User: The target is the DUF2314 domain-containing protein from Actinomycetes, and a small helical binder against it is the first reference.
Target sequence: MWRRKKQDESDLTPAERITAPLRKNMPNAGDFSYEAIRKLGNPIPMLVQNNGDKLLELCLEPSAQDYWLRPGEAVMVTSYGHWDDHPFETIYEPDRIMVWVISWFATVSDSSGDEVPCGHQRPEGSTGALASSHGCERPKWPDAGHGQ
Starting binder: GFSLRERMEIAAAVVRIVRYLLGDYDRSEMFELTLMVMAFSDDELEELMDITEEVGEALEEEEEEEGEDDEAIEELRRRLREALRTLRYYKGR

The two are predicted to dock like this:
Amino acid sequence: MWRRKKQDESDLTPAERITAPLRKNMPNAGDFSYEAIRKLGNPIPMLVQNNGDKLLELCLEPSAQDYWLRPGEAVMVTSYGHWDDHPFETIYEPDRIMVWVISWFATVSDSSGDEVPCGHQRPEGSTGALASSHGCERPKWPDAGHGQ
Amino acid sequence: GFSLRERMEIAAAVVRIVRYLLGDYDRSEMFELTLMVMAFSDDELEELMDITEEVGEALEEEEEEEGEDDEAIEELRRRLREALRTLRYYKGR
């Protein structure tokens, strides 16, 4: 029984140690639903196309969303609920385009309009996580709605 | 207090470290994590930075003990060090 009263320190995964303060202080998560954020501003799209001959990383910040585009491939980055008049700042590097999205939320979609999941086409031998094989429990967020 | 740009940089560091622990999120998880960091008060954000730095340092130490030479792991270590440097820079502001 003592472990249950002490488990905040001994049972927390590294990720839970970071996210526990967020849950403690977060107001009702329903106020931050996808639908609520879409109402904060007009969607603003930006096309990103790889016209090179190598795989190109598309990195969105501050949300740490990573995608990879094959030569000739294009995606649409759409900003929702922007914090500034100019929701995109781009930084070009030879193998990467970093996009700072100055908004609450962004999506990436393909030419058909279907959302592309984070990690799309991540190169073999590359990884986005160190603890994926540990069975780490993901933080449980309050259901903020269904922003499909 | 912290400017919008400073908060974005802190959020990027925090979110990157959490992502390295958990892997690729779906869209709603990435949104919710970023949103919570950006909504914090200055005092809450400083507390978050302290905890995140502590966790990130432990993670960096664990990865060094494994001694892998995998190119993918070295890139993650580099990005982890950059995130920690960002957190250290903004602490005490």
Every structure and outcome discussed here is a computer prediction, not a laboratory measurement. The first candidate carries Tyr20→His + Met38→Leu + Leu59→Tyr, in helices 1, 2 and 3 of the binder. How does it compare with the reference?

Expert: It is predicted to bind far worse, so the reference stays. In the reference, binder Tyr20 shares a backbone-to-backbone hydrogen bond with target Leu130. His20 instead packs against target Gly128 and Ala129. Leu38 gives up Met38's contact with target Trp83 and touches target Leu22, while Tyr59 stays on target Leu130. The binder also shifts, costing Arg16 its salt bridge with target Asp66 and Arg5 its packing on target Trp100. Those losses may explain the drop, but the three replacements can't be separated.

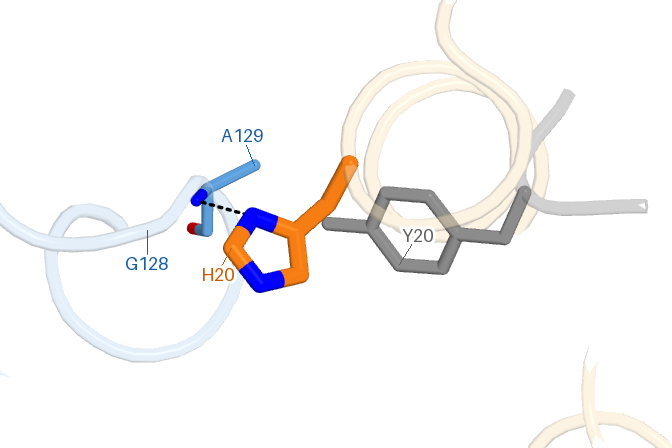
Tyr20→His with target Gly128 and Ala129 drawn; the old side chain is gray, the new one orange and the target's residues blue. Dashes in these pictures mark polar contacts in a single prediction; only those that persist from model to model count as bonds in the text.

User: Next is a single replacement in helix 4, Glu75→Arg, which reverses a charge. What happens?

Expert: The candidate ranks lower in the predictions and is not kept. Neither Glu75 nor Arg75 holds a steady contact with the target, so any effect is indirect. The modelled binder moves: Arg16 loses its salt bridge with target Asp66, Arg5 leaves target Trp100, and Val18 leaves target Ile18. Glu9 gains a salt bridge with target Arg138, but Arg5 now sits near that same positive residue. The likeliest reading is that the new contacts don't repay the lost ones.

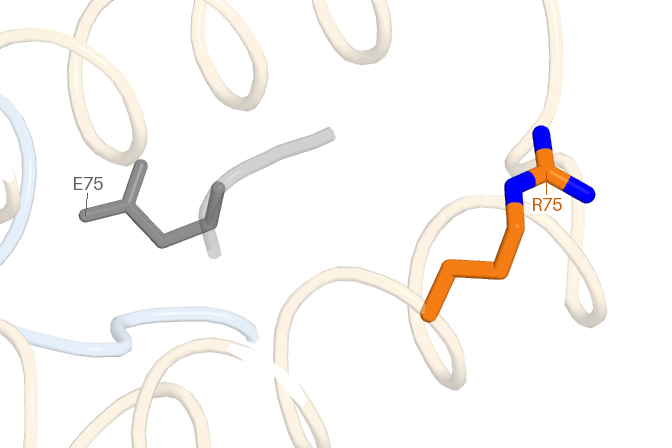
Glu75→Arg, with no target residue close enough to be drawn.

User: What about Met36→Glu, in helix 2? Met36 packs on target Leu22, Met26 and Trp141.

Expert: The replacement is predicted to be tolerated, with binding about the same, so the reference is unchanged. Glu36 still lies against target Leu22 and Met26 and loses only the contact with Trp141. Although it brings a charge to a greasy patch, its side chain is long enough to keep most of the packing, which may be why little changes.

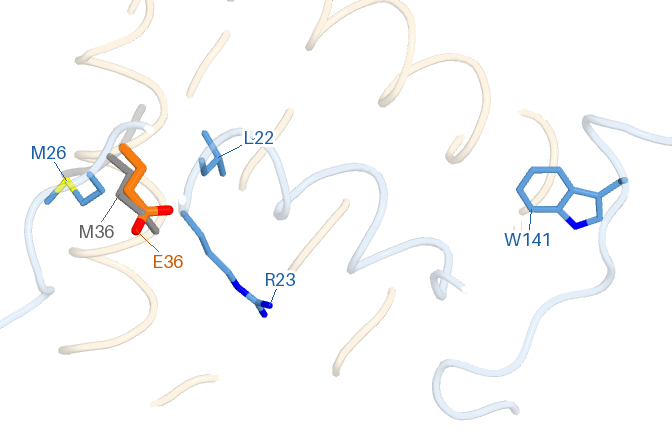
Met36→Glu with target Leu22, Arg23, Met26 and Trp141 drawn.

User: Gly23 sits in the loop between helices 1 and 2, only lightly touching target Gly128 and Ala129. What does Gly23→Pro do?

Expert: It is predicted to be very damaging, and the reference stays. Pro23 has no steady target contact, but the larger change is a shift of the whole binder. Arg16 loses its salt bridge with target Asp66, Arg19 its packing on that residue, and Val18 its packing on target Ile18. Glycine is flexible and proline rigid, so the turn probably can't keep the shape that places helix 1.

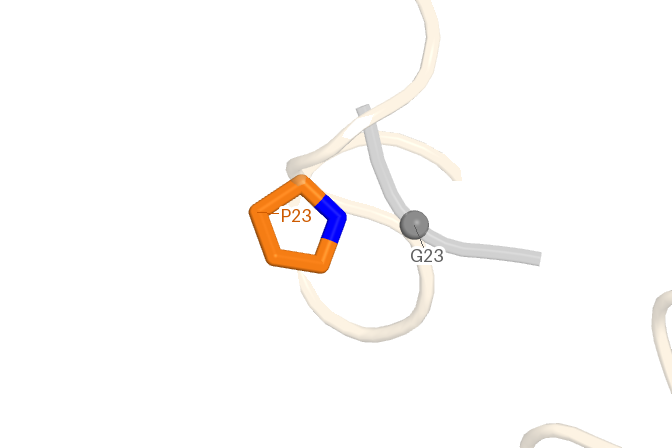
Gly23→Pro, with no target residue close enough to be drawn.

User: Another candidate combines Val14→Glu in helix 1, Val55→Trp in helix 3 and Asp70→Tyr in the loop before helix 4. How does it fare?

Expert: The modelled interaction gets weaker, and the candidate is set aside. Val55 packs on target Pro14, Arg17 and Ile18; Trp55 keeps only Ile18. Val14 and Asp70 make slight contacts, with target Ile18 and Gly125, and their replacements make none that last. The binder shifts as well, and Arg16 loses its salt bridge with target Asp66. One possibility is that Trp is too large for the place Val55 fills, but the combination doesn't show which replacement is responsible.

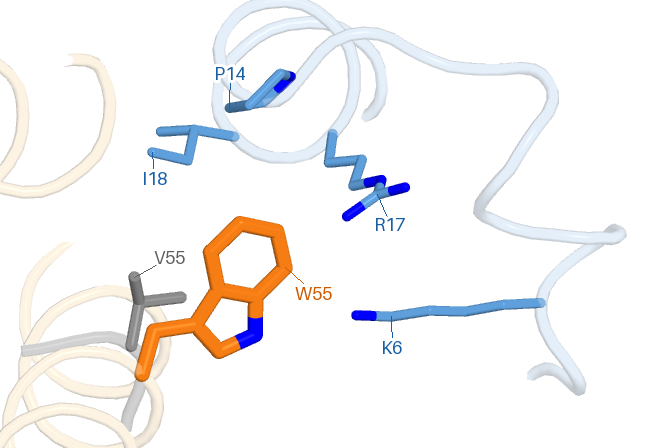
Val55→Trp with target Lys6, Pro14, Arg17 and Ile18 drawn.

User: Leu76, in helix 4, packs on target Thr127, Gly128 and Leu130. What if it becomes threonine, Leu76→Thr?

Expert: Predicted binding is essentially unchanged, so the reference remains. Thr76 keeps its contact with target Leu130, and its side chain forms a hydrogen bond to the backbone of target Thr127. Small packing contacts made by Arg19 and Leu22 disappear elsewhere. The new hydrogen bond may roughly offset the lost greasy surface.

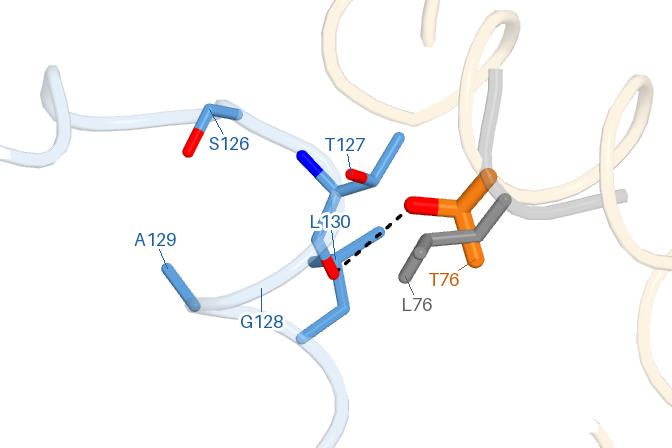
Leu76→Thr with target Ser126, Thr127, Gly128, Ala129 and Leu130 drawn.

User: Glu63, in helix 3, also rests on target Leu130. Is Glu63→Phe an improvement?

Expert: No, the prediction is much worse, and the reference stands. The model doesn't settle on a dependable placement for this candidate, so there are no new contacts to read. Phenylalanine is bulkier than glutamate and uncharged, and it may not fit here, but that is only a guess.

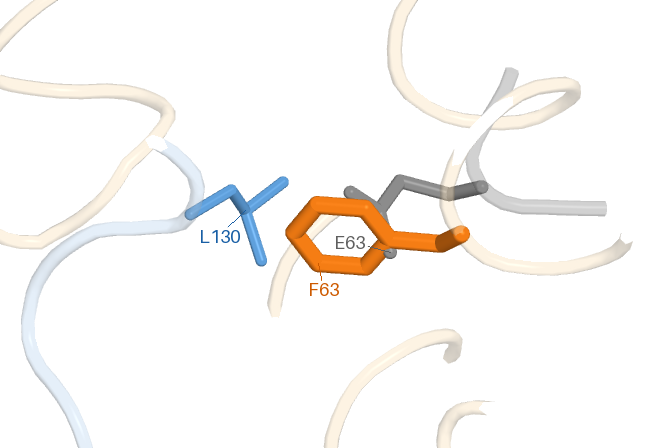
Glu63→Phe with target Leu130 drawn.

User: Consider Met8→Ile + Met38→Tyr + Ile51→Tyr, in helices 1, 2 and 3. Met8 and Met38 both face target tryptophans, and Ile51 lies on target Arg17 and Ile18.

Expert: Together they are predicted to be harmless, neither better nor worse overall, so nothing is carried forward. Ile8 keeps target Trp83, Trp100 and Ile102 and adds Pro62. Tyr38 keeps Trp83 and adds Trp104, while Tyr51 holds the same two residues as Ile51. Against that, Arg5 loses target Trp100, and Leu21 and Leu22 lose target Pro14 and Pro139 respectively. All three new side chains can still pack on greasy surface, which probably explains the small effect.

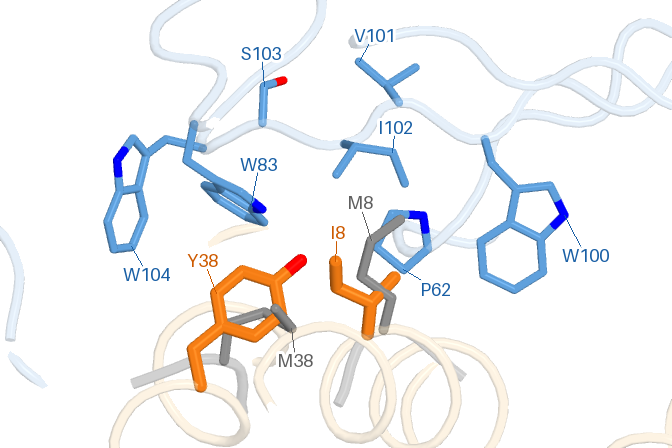
Met8→Ile and Met38→Tyr with target Pro62, Trp83, Trp100, Val101, Ile102, Ser103 and Trp104 drawn.

User: Now Ala12→Ser in helix 1, with Met30→Leu + Phe31→Tyr in helix 2. Before the change, Ala12 packs on target Pro62 and Trp100, Met30 on Ala64 and Gln65, and Phe31 on Phe32, Ile37 and Phe105.

Expert: This candidate is predicted to bind better and becomes the new reference. Ser12 keeps both of Ala12's contacts and adds a hydrogen bond to target Glu61. Leu30 keeps Gln65 only. Tyr31 stays on target Phe32 and Phe105, exchanges Ile37 for Ser63, and forms a side-chain hydrogen bond to the backbone of target Ala106. Adding polar groups that find partners while most packing survives is a plausible reason, though the gain belongs to the trio and can't be divided.

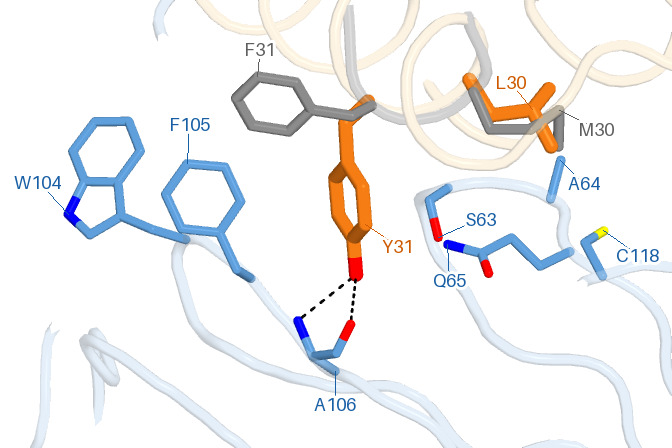
Phe31→Tyr and Met30→Leu with target Ser63, Ala64, Gln65, Trp104, Phe105, Ala106 and Cys118 drawn.

User: From that reference, what do Val15→Asp in helix 1 and Leu30→His + Glu32→Ser in helix 2 do?

Expert: The combination is predicted to be harmful, so the reference keeps Val15, Leu30 and Glu32. Asp15 still touches target Ala64 and adds Ser63. His30 trades target Gln65 for Ser63, and Ser32 trades Ala29 and Phe32 for Leu22. With a shift in the binder, Tyr20 loses its backbone hydrogen bond with target Leu130, and Arg27 loses one to the backbone of target Phe32. Asp15 also adds negative charge near target Glu61 and Asp66, a possible cost, but no single replacement can be blamed.

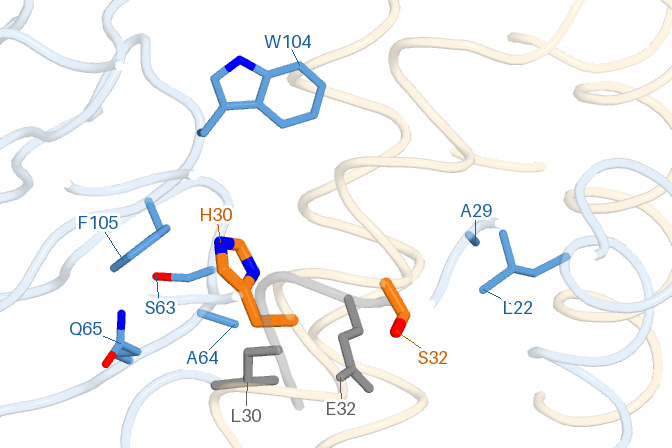
Leu30→His and Glu32→Ser with target Leu22, Ala29, Ser63, Ala64, Gln65, Trp104 and Phe105 drawn.

User: Position 31 in helix 2 changes again, this time alone: Tyr31→Asn. What is the result?

Expert: The candidate ranks higher in the predictions and becomes the reference. Asn31 still packs on target Phe32 but gives up Ser63 and Phe105. Its side chain now hydrogen-bonds to the backbone of target Trp104 instead of Ala106. Elsewhere, Leu48 gains target Leu22, while Ser28 loses a hydrogen bond to the backbone of target Phe32. Here the benefit does belong to one replacement. A small polar side chain seems to suit this spot, although the contacts alone don't show why it beats tyrosine.

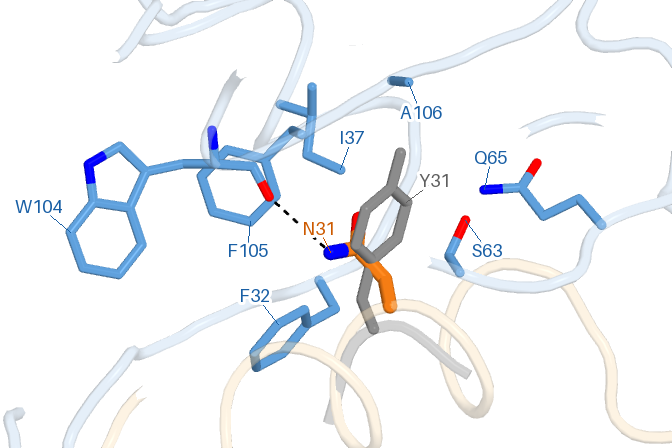
Tyr31→Asn with target Phe32, Ile37, Ser63, Gln65, Trp104, Phe105 and Ala106 drawn.

User: What follows from Glu47→Asp + Glu66→Gln in helix 3 and Glu75→Arg in helix 4?

Expert: The modelled interaction stays about as strong, and the reference is kept. Asp47 touches target Trp2, where Glu47 has no steady contact; Gln66 loses a faint contact with target Ser132. Arg75 now packs on target Trp68 and hydrogen-bonds to Ser126. These extra contacts bring no predicted gain, and nothing in the modelled interface explains why.

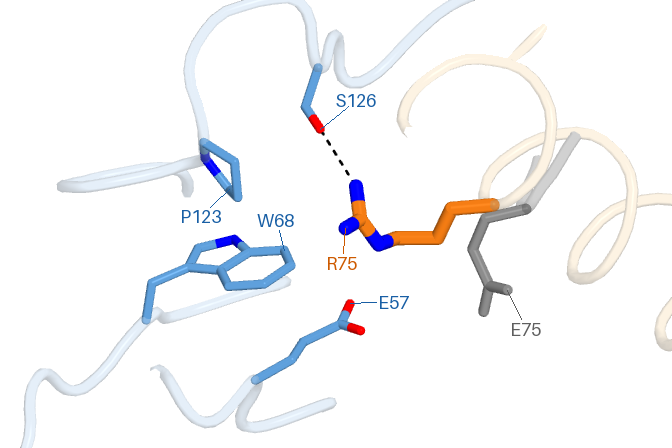
Glu75→Arg with target Glu57, Trp68, Pro123 and Ser126 drawn.

User: Glu63→Leu in helix 3 is now joined with Glu75→Arg + Leu76→Ala in helix 4. Does the balance change?

Expert: Hardly: the set is predicted to be tolerated, and the reference stays. Leu63 still packs on target Leu130 but loses Glu63's hydrogen bond to the backbone of target Ala131. Ala76 is too short to keep Leu76's contacts with target Gly128 and Leu130. Arg75, meanwhile, forms a salt bridge with target Glu57 and packs on Trp68. The new charge pairing may compensate for the losses, but the replacements aren't tested separately here.

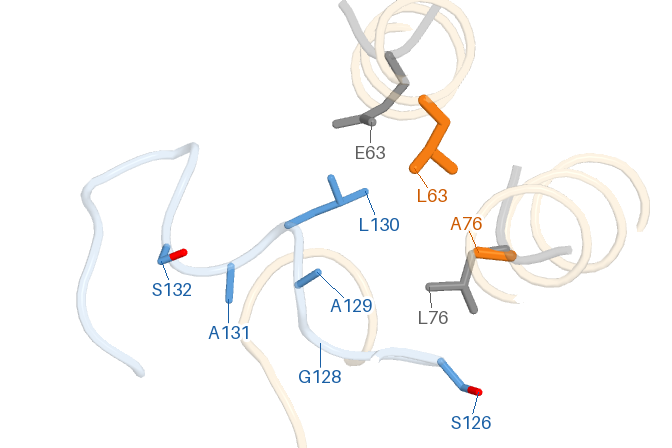
Glu63→Leu and Leu76→Ala with target Ser126, Gly128, Ala129, Leu130, Ala131 and Ser132 drawn.

User: How does Met8→Gln + Ser12→Asp + Glu63→Leu compare? The first two are in helix 1, where Met8 packs on target Pro62, Trp83, Trp100 and Ile102, and Ser12 hydrogen-bonds to target Glu61.

Expert: It is predicted to bind far worse, and the reference is unchanged. The model gives no trustworthy placement, so the new contacts can't be described. Asp12 would put a negative charge where the reference meets negative target Glu61, and repulsion there is a reasonable suspicion. The contribution of each replacement remains unknown.

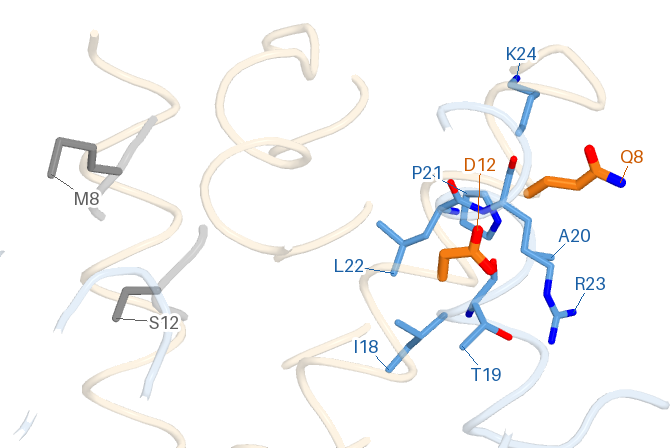
Met8→Gln and Ser12→Asp with target Ile18, Thr19, Ala20, Pro21, Leu22, Arg23 and Lys24 drawn.

User: Glu9 in helix 1 packs on target Trp100. What does Glu9→Gln change?

Expert: Very little; it is predicted to be harmless, and the reference keeps Glu9. Gln9 makes the same contact with target Trp100. Arg5 gains a salt bridge with target Asp84 and Glu62 a hydrogen bond to target His134, while Glu29 loses target Trp141. The side chains are similar in size, so the negative charge at position 9 appears to matter little.

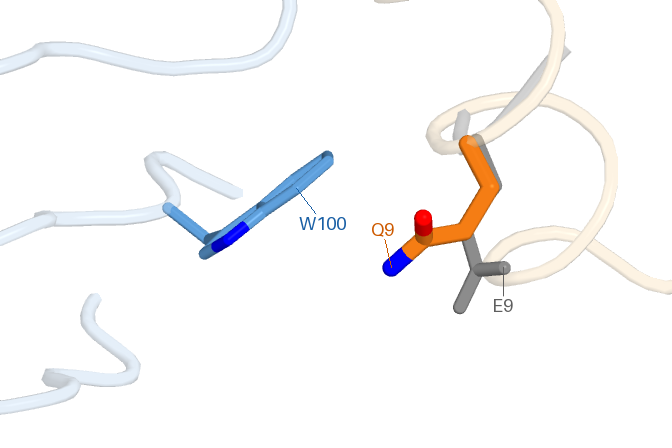
Glu9→Gln with target Trp100 drawn.

User: Which design is the overall best, and what does this target want from a binder?

Expert: The best is the reference with Ala12→Ser + Met30→Leu + Phe31→Asn relative to the start, and it is predicted to bind far better than the starting design.
Final binder: GFSLRERMEIASAVVRIVRYLLGDYDRSELNELTLMVMAFSDDELEELMDITEEVGEALEEEEEEEGEDDEAIEELRRRLREALRTLRYYKGR

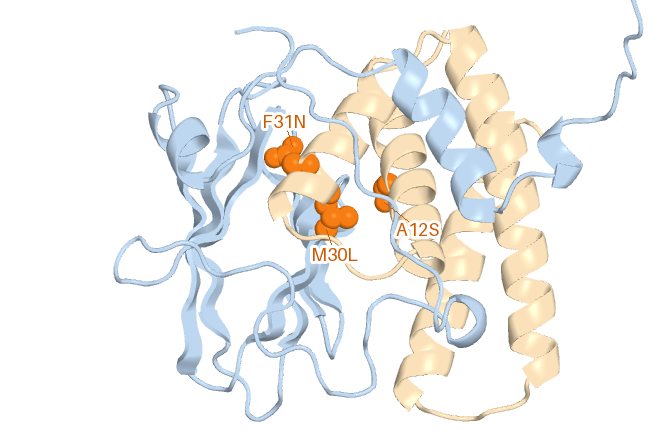
The whole final complex, target pale blue and binder pale orange, with the side chains that differ from the start as orange spheres.

In helix 1, the predictions favor greasy side chains at positions 4 and 8, facing target Trp83 and, for position 8, also Trp100, Ile102 and Pro62. Isoleucine at 8 is tolerated in combination. Arginines at 5, 16 and 19 suit the acidic target residues Glu89, Glu61 and Asp66. Serine at 12 belongs to a favorable trio; aspartate there appears only in a very poor one, so avoiding it is sensible but unproven.

In helix 2, position 31 gives the clearest lesson: asparagine is favored over tyrosine, keeping target Phe32 and reaching the backbone of Trp104. Positions 35, 36 and 38 offer greasy contacts, though 36 also accepts glutamate.

In helix 3, Leu48, Ile51 and Val55 cover target Leu22, Ile18 and Pro14, while Glu54 pairs with target Arg17. Position 63 should avoid phenylalanine; leucine gives mixed results in combinations. In helix 4, Arg79 pairs with target Glu57, and position 76 is forgiving. Arg75 is unfavorable alone in the starting design but tolerated within later combinations, so its effect may depend on context.

Finally, the predictions favor keeping Gly23 in the turn. A residue with almost no target contact can still matter if changing it moves the helices that carry the interface.